Changing a nanobody's interface with a bacterial MarR family regulator

The surface that this nanobody covered on its target, a bacterial MarR family transcriptional regulator, centred on a loop with exposed backbone and acidic side chains. Neighbouring loops and helices added a mixture of charged and nonpolar groups.

The target sequence: MSVRVRRVHEAPEPDDGVRVLVDRLWPRGLAKEAAQVDEWPKALTPSTELRRWYHADGGSYEEFRERYEAELAAPEAAELLDHVRELAAKGPVTLLTASKDTGHSHAAVLARLLAG

The starting nanobody: EVQLVESGGRLVRTGGSLRLSCAASGYTSSGAIFGWFRQAPGKEREVVAAIRLLLGIVWYADSVKGRFTISRDNAKNTVYLQMNSLKPEDTAVYYCARLILLLRFGTPEFIASYWGQGTQVTVSS

This is the structural model for those sequences.
Amino acid sequence: MSVRVRRVHEAPEPDDGVRVLVDRLWPRGLAKEAAQVDEWPKALTPSTELRRWYHADGGSYEEFRERYEAELAAPEAAELLDHVRELAAKGPVTLLTASKDTGHSHAAVLARLLAG
Amino acid sequence: EVQLVESGGRLVRTGGSLRLSCAASGYTSSGAIFGWFRQAPGKEREVVAAIRLLLGIVWYADSVKGRFTISRDNAKNTVYLQMNSLKPEDTAVYYCARLILLLRFGTPEFIASYWGQGTQVTVSS
């Protein structure tokens, strides 16, 4: 099983495998043709409320992670997580985000959950 | 740059068969999804069939199930549409497209990220 996180603005690489966009909105200034995104599971993204809370001095990354994991327990999100696990069992999967700090992003939370 | 090259469109009689090909060149991910759309005169463009290259999972519009078959040759980055039992209603310009699968509850939606130029299929009575 191989799941990694990359910034969506970085050039696609052959080793990326299935490229999965995990942002709620399409990245600004990036043409769909250039991004080579394969899947866009919007229900895996943090809610608008959670994103606003976190960016409005809402607390630590640890608090964000806990709330986000609670959102991911919802049935639609859980089904999409299982789908991505199935993809990862068949070959490489790259989670894509516009977040500049991928290590402290929702994509990092997803990658950790998919590894476990 | 991804390029889509379509071939195979022509005039056929009702009940006939036709195979369309779409060769993709340039980089495309191993998880890429390709499909066929069609646009009949005076109608909106509609998805006909789609296939995920990695897993071979297929989707069909209800209007073509049992008559059309989408397939792939991953070694050639080529997608095919076999059309059998053709009807005049199948007359349209057929487009190959690279797709993004929008995932949510219910029926899958496809967003085209790149289109071919189209090939005309005409089914005469």

Residues were numbered sequentially along each chain, not by an antibody scheme. The nanobody's third binding loop, CDR3, lay along target Gln36 to Pro41. Binder Leu101 paired its backbone with target Asp38 and Trp40, and binder Arg98 formed a salt bridge with that aspartate. From CDR2, Arg52 bridged to target Glu39, while CDR1 reached toward target Pro14.

All structures were predicted, and every shift in binding was a computer model's assessment of them, not a measurement. Each design altered the best nanobody so far, called the parent.

The first design carried Thr28Ile in CDR1, and computed binding went down. Threonine had only grazed target Gln36, and isoleucine found no lasting partner. Binder Arg98 also traded a hydrogen bond to the backbone of target Val37 for one to target Gln36. These small shifts did not clearly explain the decline.

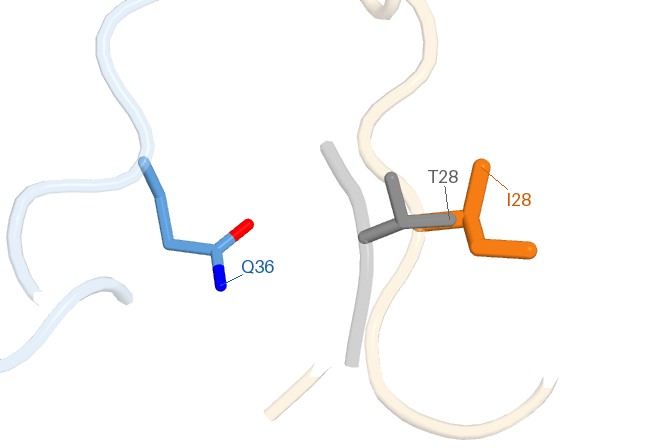
Thr28Ile beside target Gln36, with the old side chain gray, the new one orange and the target blue. These views use one predicted model apiece and draw its polar contacts as dashes; the text follows the consensus of the predictions, so the two can differ.

Leu103Phe and Ile111Glu, both in CDR3, gave a design that was superior by the score and became the parent. Phe103 lost leucine's backbone hydrogen bond with target Trp40 but kept target Pro41 and Leu80 and also reached His83. Ile111 had rested against target Lys32 and Trp40, whereas glutamate formed a salt bridge with the lysine. The broader ring, the charge pairing or both could have helped.

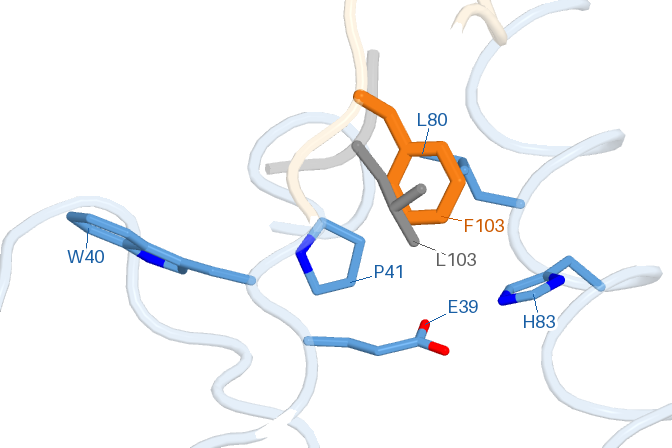
Leu103Phe among target Trp40, Pro41, Leu80 and His83.

With Gly31Asn in CDR1 and Leu99Ala and Phe103Leu in CDR3, computed binding fell. Asn31 sat more closely than glycine against target Gly17 and Val18, position 99 stayed marginal, and Leu103 retained the ring's partners. Elsewhere, binder Tyr27 left target Pro14 and binder Leu55 left target Lys90. Those losses may have outweighed the gains, but no single change could be blamed.

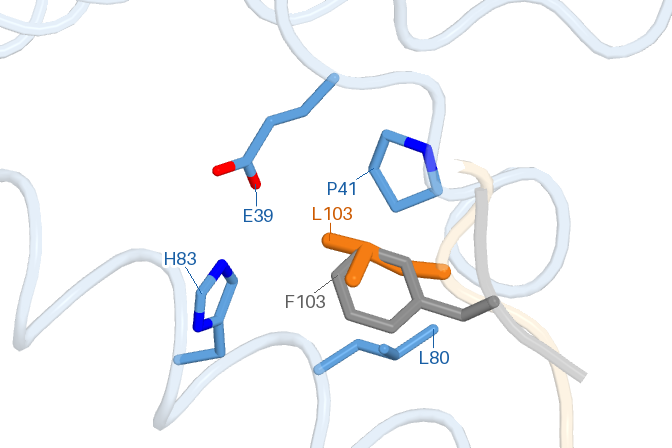
Phe103Leu near target Glu39, Pro41, Leu80 and His83.

Tyr114Asn, at the end of CDR3, sent computed binding up and was carried forward. Tyrosine had leaned on target Glu33, and the smaller asparagine hydrogen-bonded to that residue's backbone. In CDR1, Thr28 gained hydrogen bonds to target Gln36, and Ser29 bonded to the backbone of target Gly17. The benefit may therefore have extended beyond the changed position.

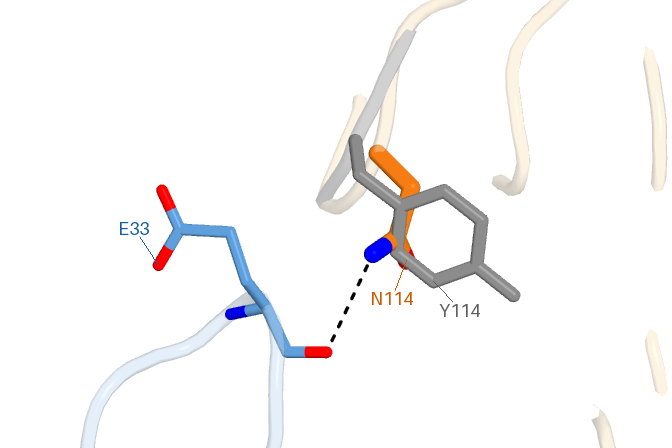
Tyr114Asn next to target Glu33.

A design combining Ser29Leu, Leu101Lys and Phe103Ile was far inferior by the score. Lacking a hydroxyl, Leu29 lost serine's hydrogen bonding and held no stable contact. Lys101 preserved the backbone pairing, which needs no particular side chain, while Ile103 exchanged target Pro41 for Glu39. The loss in CDR1 was a plausible cause, though it was not isolated.

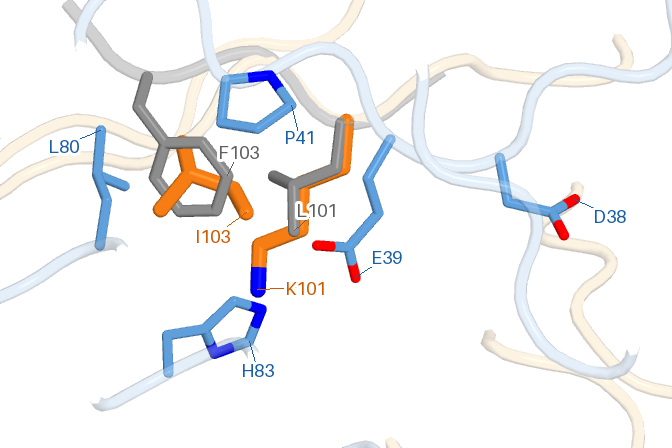
Phe103Ile and Leu101Lys with target Asp38, Glu39, Pro41, Leu80 and His83.

Arg98Lys in CDR3 left computed binding about level, and the parent stayed. Lysine gave up arginine's packing and hydrogen bond with target Gln36 but kept the salt bridge to target Asp38. This suggested that positive charge was the more important feature here.

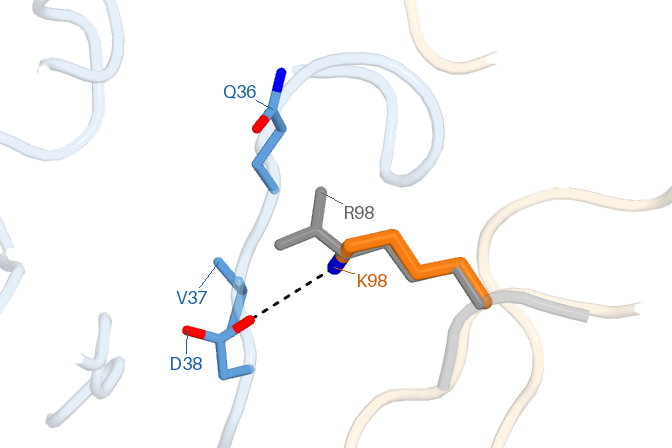
Arg98Lys beside target Gln36, Val37 and Asp38.

Gly26Ala in CDR1 was roughly equal to the parent by the score and was not kept. Glycine's faint contact with target Gln36 disappeared, as did binder Thr28's hydrogen bonds to that residue. Added packing between binder Asn114 and target Glu33 may have compensated.

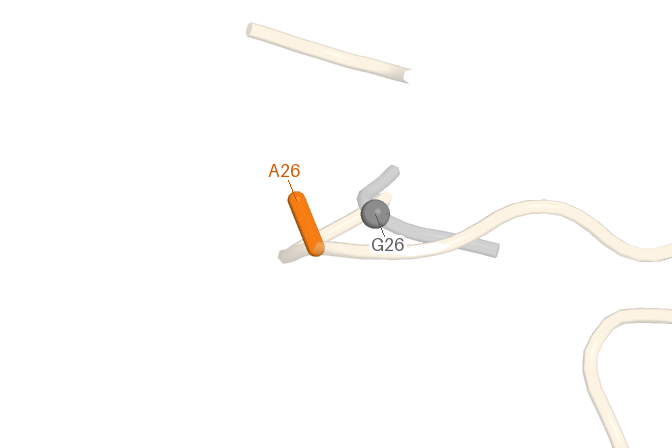
Gly26Ala, with no target residue close enough to be drawn.

When Ile33His in CDR1 was paired with Leu101Trp, computed binding went down. Isoleucine had merely brushed target Asp38, while histidine settled against it and hydrogen-bonded to target Glu39. Trp101 kept the backbone pairing but lost leucine's packing against that glutamate. CDR2 gained contacts too, so the decline had no obvious explanation, and new contacts alone were a poor guide.

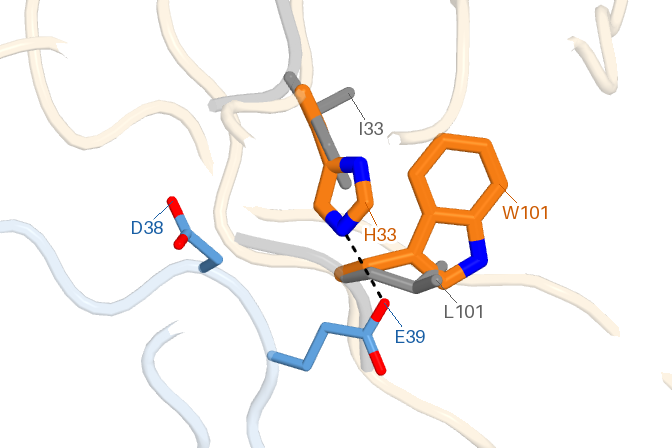
Leu101Trp and Ile33His near target Asp38 and Glu39.

Thr28Ile together with Phe103Leu made little difference to computed binding, and neither was retained. Ile28 lost threonine's hydrogen bonds to target Gln36, and Leu103 held target Leu80 and His83 but not Pro41. Binder Tyr27 picked up target Pro12 and Gln36, perhaps offsetting this. Thr28Ile had been harmful on its own in the starting design, so its effect apparently depended on context.

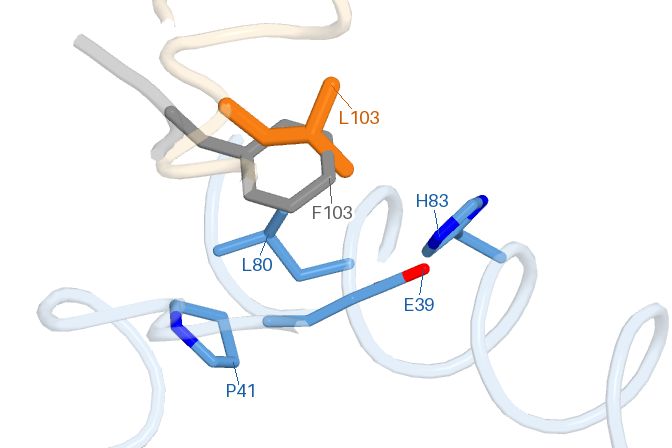
Phe103Leu among target Glu39, Pro41, Leu80 and His83.

The single change Glu111Tyr drove computed binding sharply down. Tyrosine still lay against target Lys32 but, being neutral, could not form the salt bridge. CDR1's hydrogen bonds also rearranged. The result pointed to negative charge opposite this lysine as valuable, although the ring's bulk may have added to the cost.

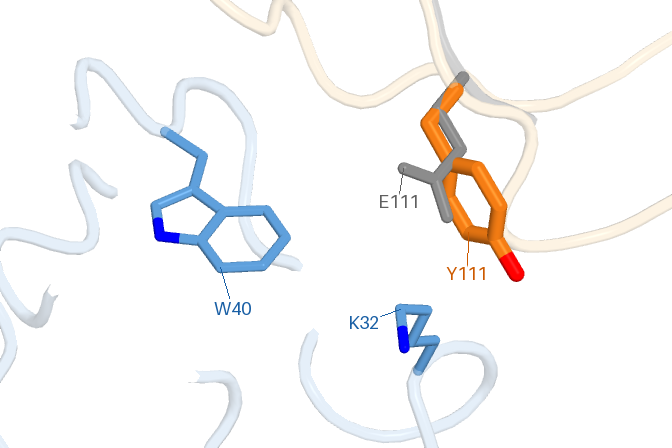
Glu111Tyr beside target Lys32 and Trp40.

Leu54Trp in CDR2, combined with Glu111Tyr and Ser113Lys, was far inferior by the score. No reliable bound arrangement was predicted, so new contacts could not be read. In the parent, Leu54 had skimmed target Val18, and Glu111 and Ser113 had both touched target Lys32. Removing an acid and adding a positive charge beside that lysine plausibly turned attraction into repulsion.

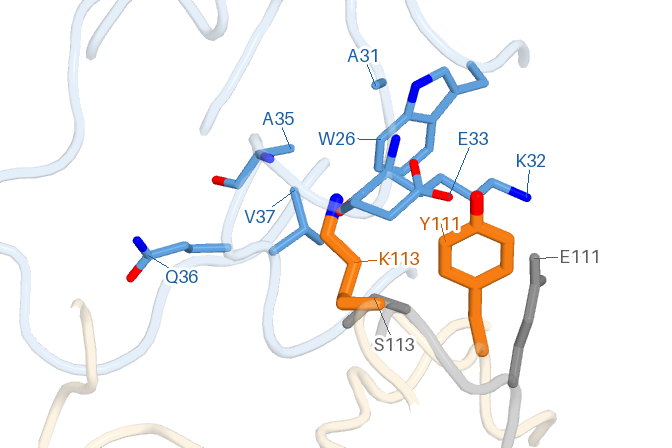
Ser113Lys and Glu111Tyr laid onto the parent's pose, near target Trp26, Lys32 and Glu33.

Computed binding dropped steeply with Gly31Val and Leu99Tyr. This design could not be placed on the target with confidence either. Both original residues had lain at the fringe of target Asp38, with glycine also near target Gly17 and Val18. Larger side chains might have crowded this region or distorted the binder's loops, but that remained conjecture.

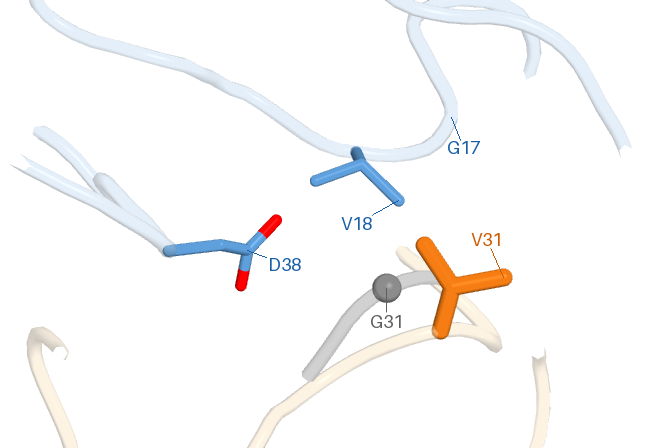
Gly31Val near target Gly17, Val18 and Asp38.

Ser29Thr, with Leu54Gly and Ile57Thr in CDR2, raised computed binding, and all three entered the parent. Thr29 kept the hydrogen bond to the backbone of target Gly17 and, with its extra methyl group, packed against target Pro14 and Gly17, though it made no bond to target Asp38. Gly54 lost leucine's slight touch on target Val18, which binder Arg52 now contacted, and position 57 remained without a steady partner. Threonine offered the most direct explanation, but the contributions were not separated.

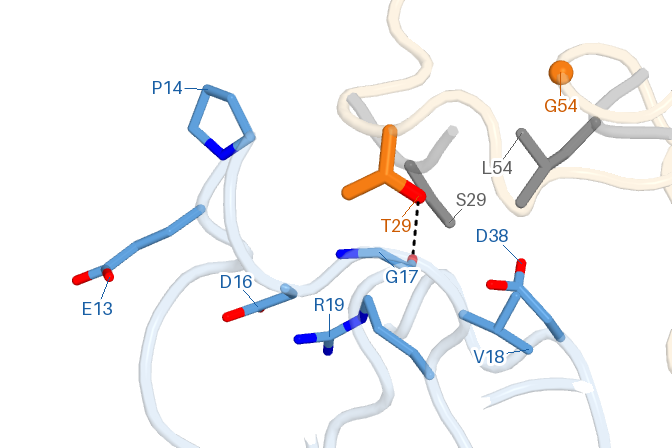
Ser29Thr and Leu54Gly with target Pro14, Gly17, Val18 and Asp38.

The design bearing Thr29Leu, Ile100His and Phe103Val was greatly inferior by the score. Leu29 touched target Gln36 instead of Pro14 and Gly17, losing the hydrogen bond. In CDR3, the more polar His100 kept target Val37 but lost Trp26 and Glu39, and the short Val103 no longer reached target Pro41. Any of these losses could have contributed.

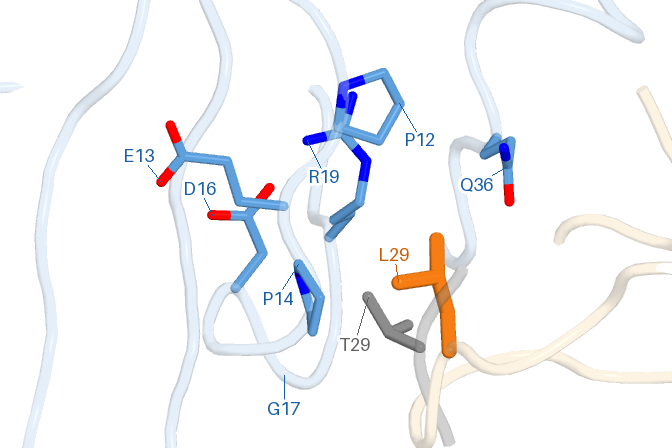
Thr29Leu near target Pro14, Gly17 and Gln36.

Thr28Val with Phe105Asp in CDR3 lowered computed binding. Thr28 had nestled against target Pro12, Glu13 and Pro14 and hydrogen-bonded to target Gln36. Valine, similar in shape but without the hydroxyl, only grazed that glutamine. Asp105 lost the bond from its backbone to target Glu76, possibly because the two acids repelled each other. Either change could have been responsible.

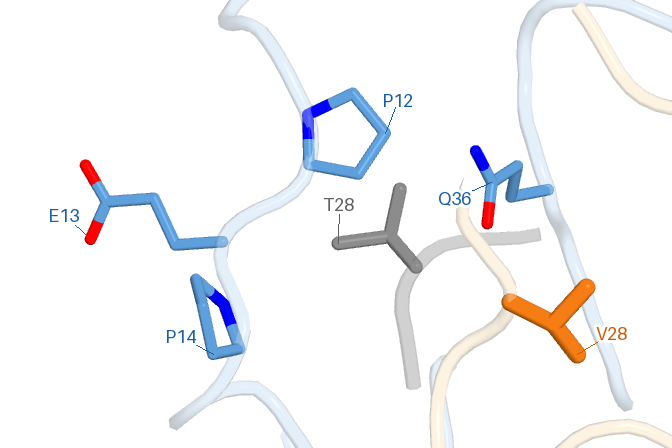
Thr28Val beside target Pro12, Glu13, Pro14 and Gln36.

The best design overall carried Ser29Thr, Leu54Gly, Ile57Thr, Leu103Phe, Ile111Glu and Tyr114Asn. It was far superior to the start by the score, and its interface was predicted with confidence.

Its sequence: EVQLVESGGRLVRTGGSLRLSCAASGYTTSGAIFGWFRQAPGKEREVVAAIRLGLGTVWYADSVKGRFTISRDNAKNTVYLQMNSLKPEDTAVYYCARLILLFRFGTPEFEASNWGQGTQVTVSS

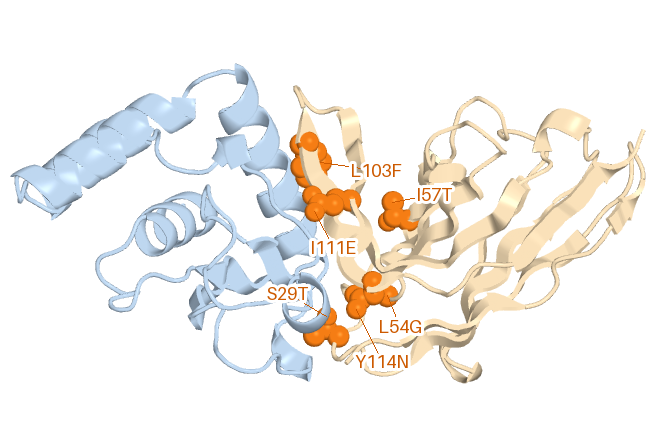
The whole final complex, with the target pale blue, the binder pale orange and the side chains that differ from the start as orange spheres.

The predictions favored a CDR3 that paired its backbone at Leu101 with target Asp38 and Trp40, flanked by nonpolar side chains at binder positions 100, 102 and 103. Phenylalanine suited 103, although its advantage over leucine was never isolated. They also favored matched charges, with glutamate at 111 facing target Lys32 and arginine or lysine at 98 facing target Asp38. Binder Arg52 bridged to target Glu39 but was never varied. At the edges, small hydrogen-bonding residues fared well: threonine at binder positions 28 and 29, and asparagine at 114.

The clearest thing to avoid was losing the acid opposite target Lys32. On the weaker evidence of combined changes, the predictions also disfavored leucine at binder position 29, added bulk at 31, 99 or 101, and like charges placed beside target Lys32 or Glu76.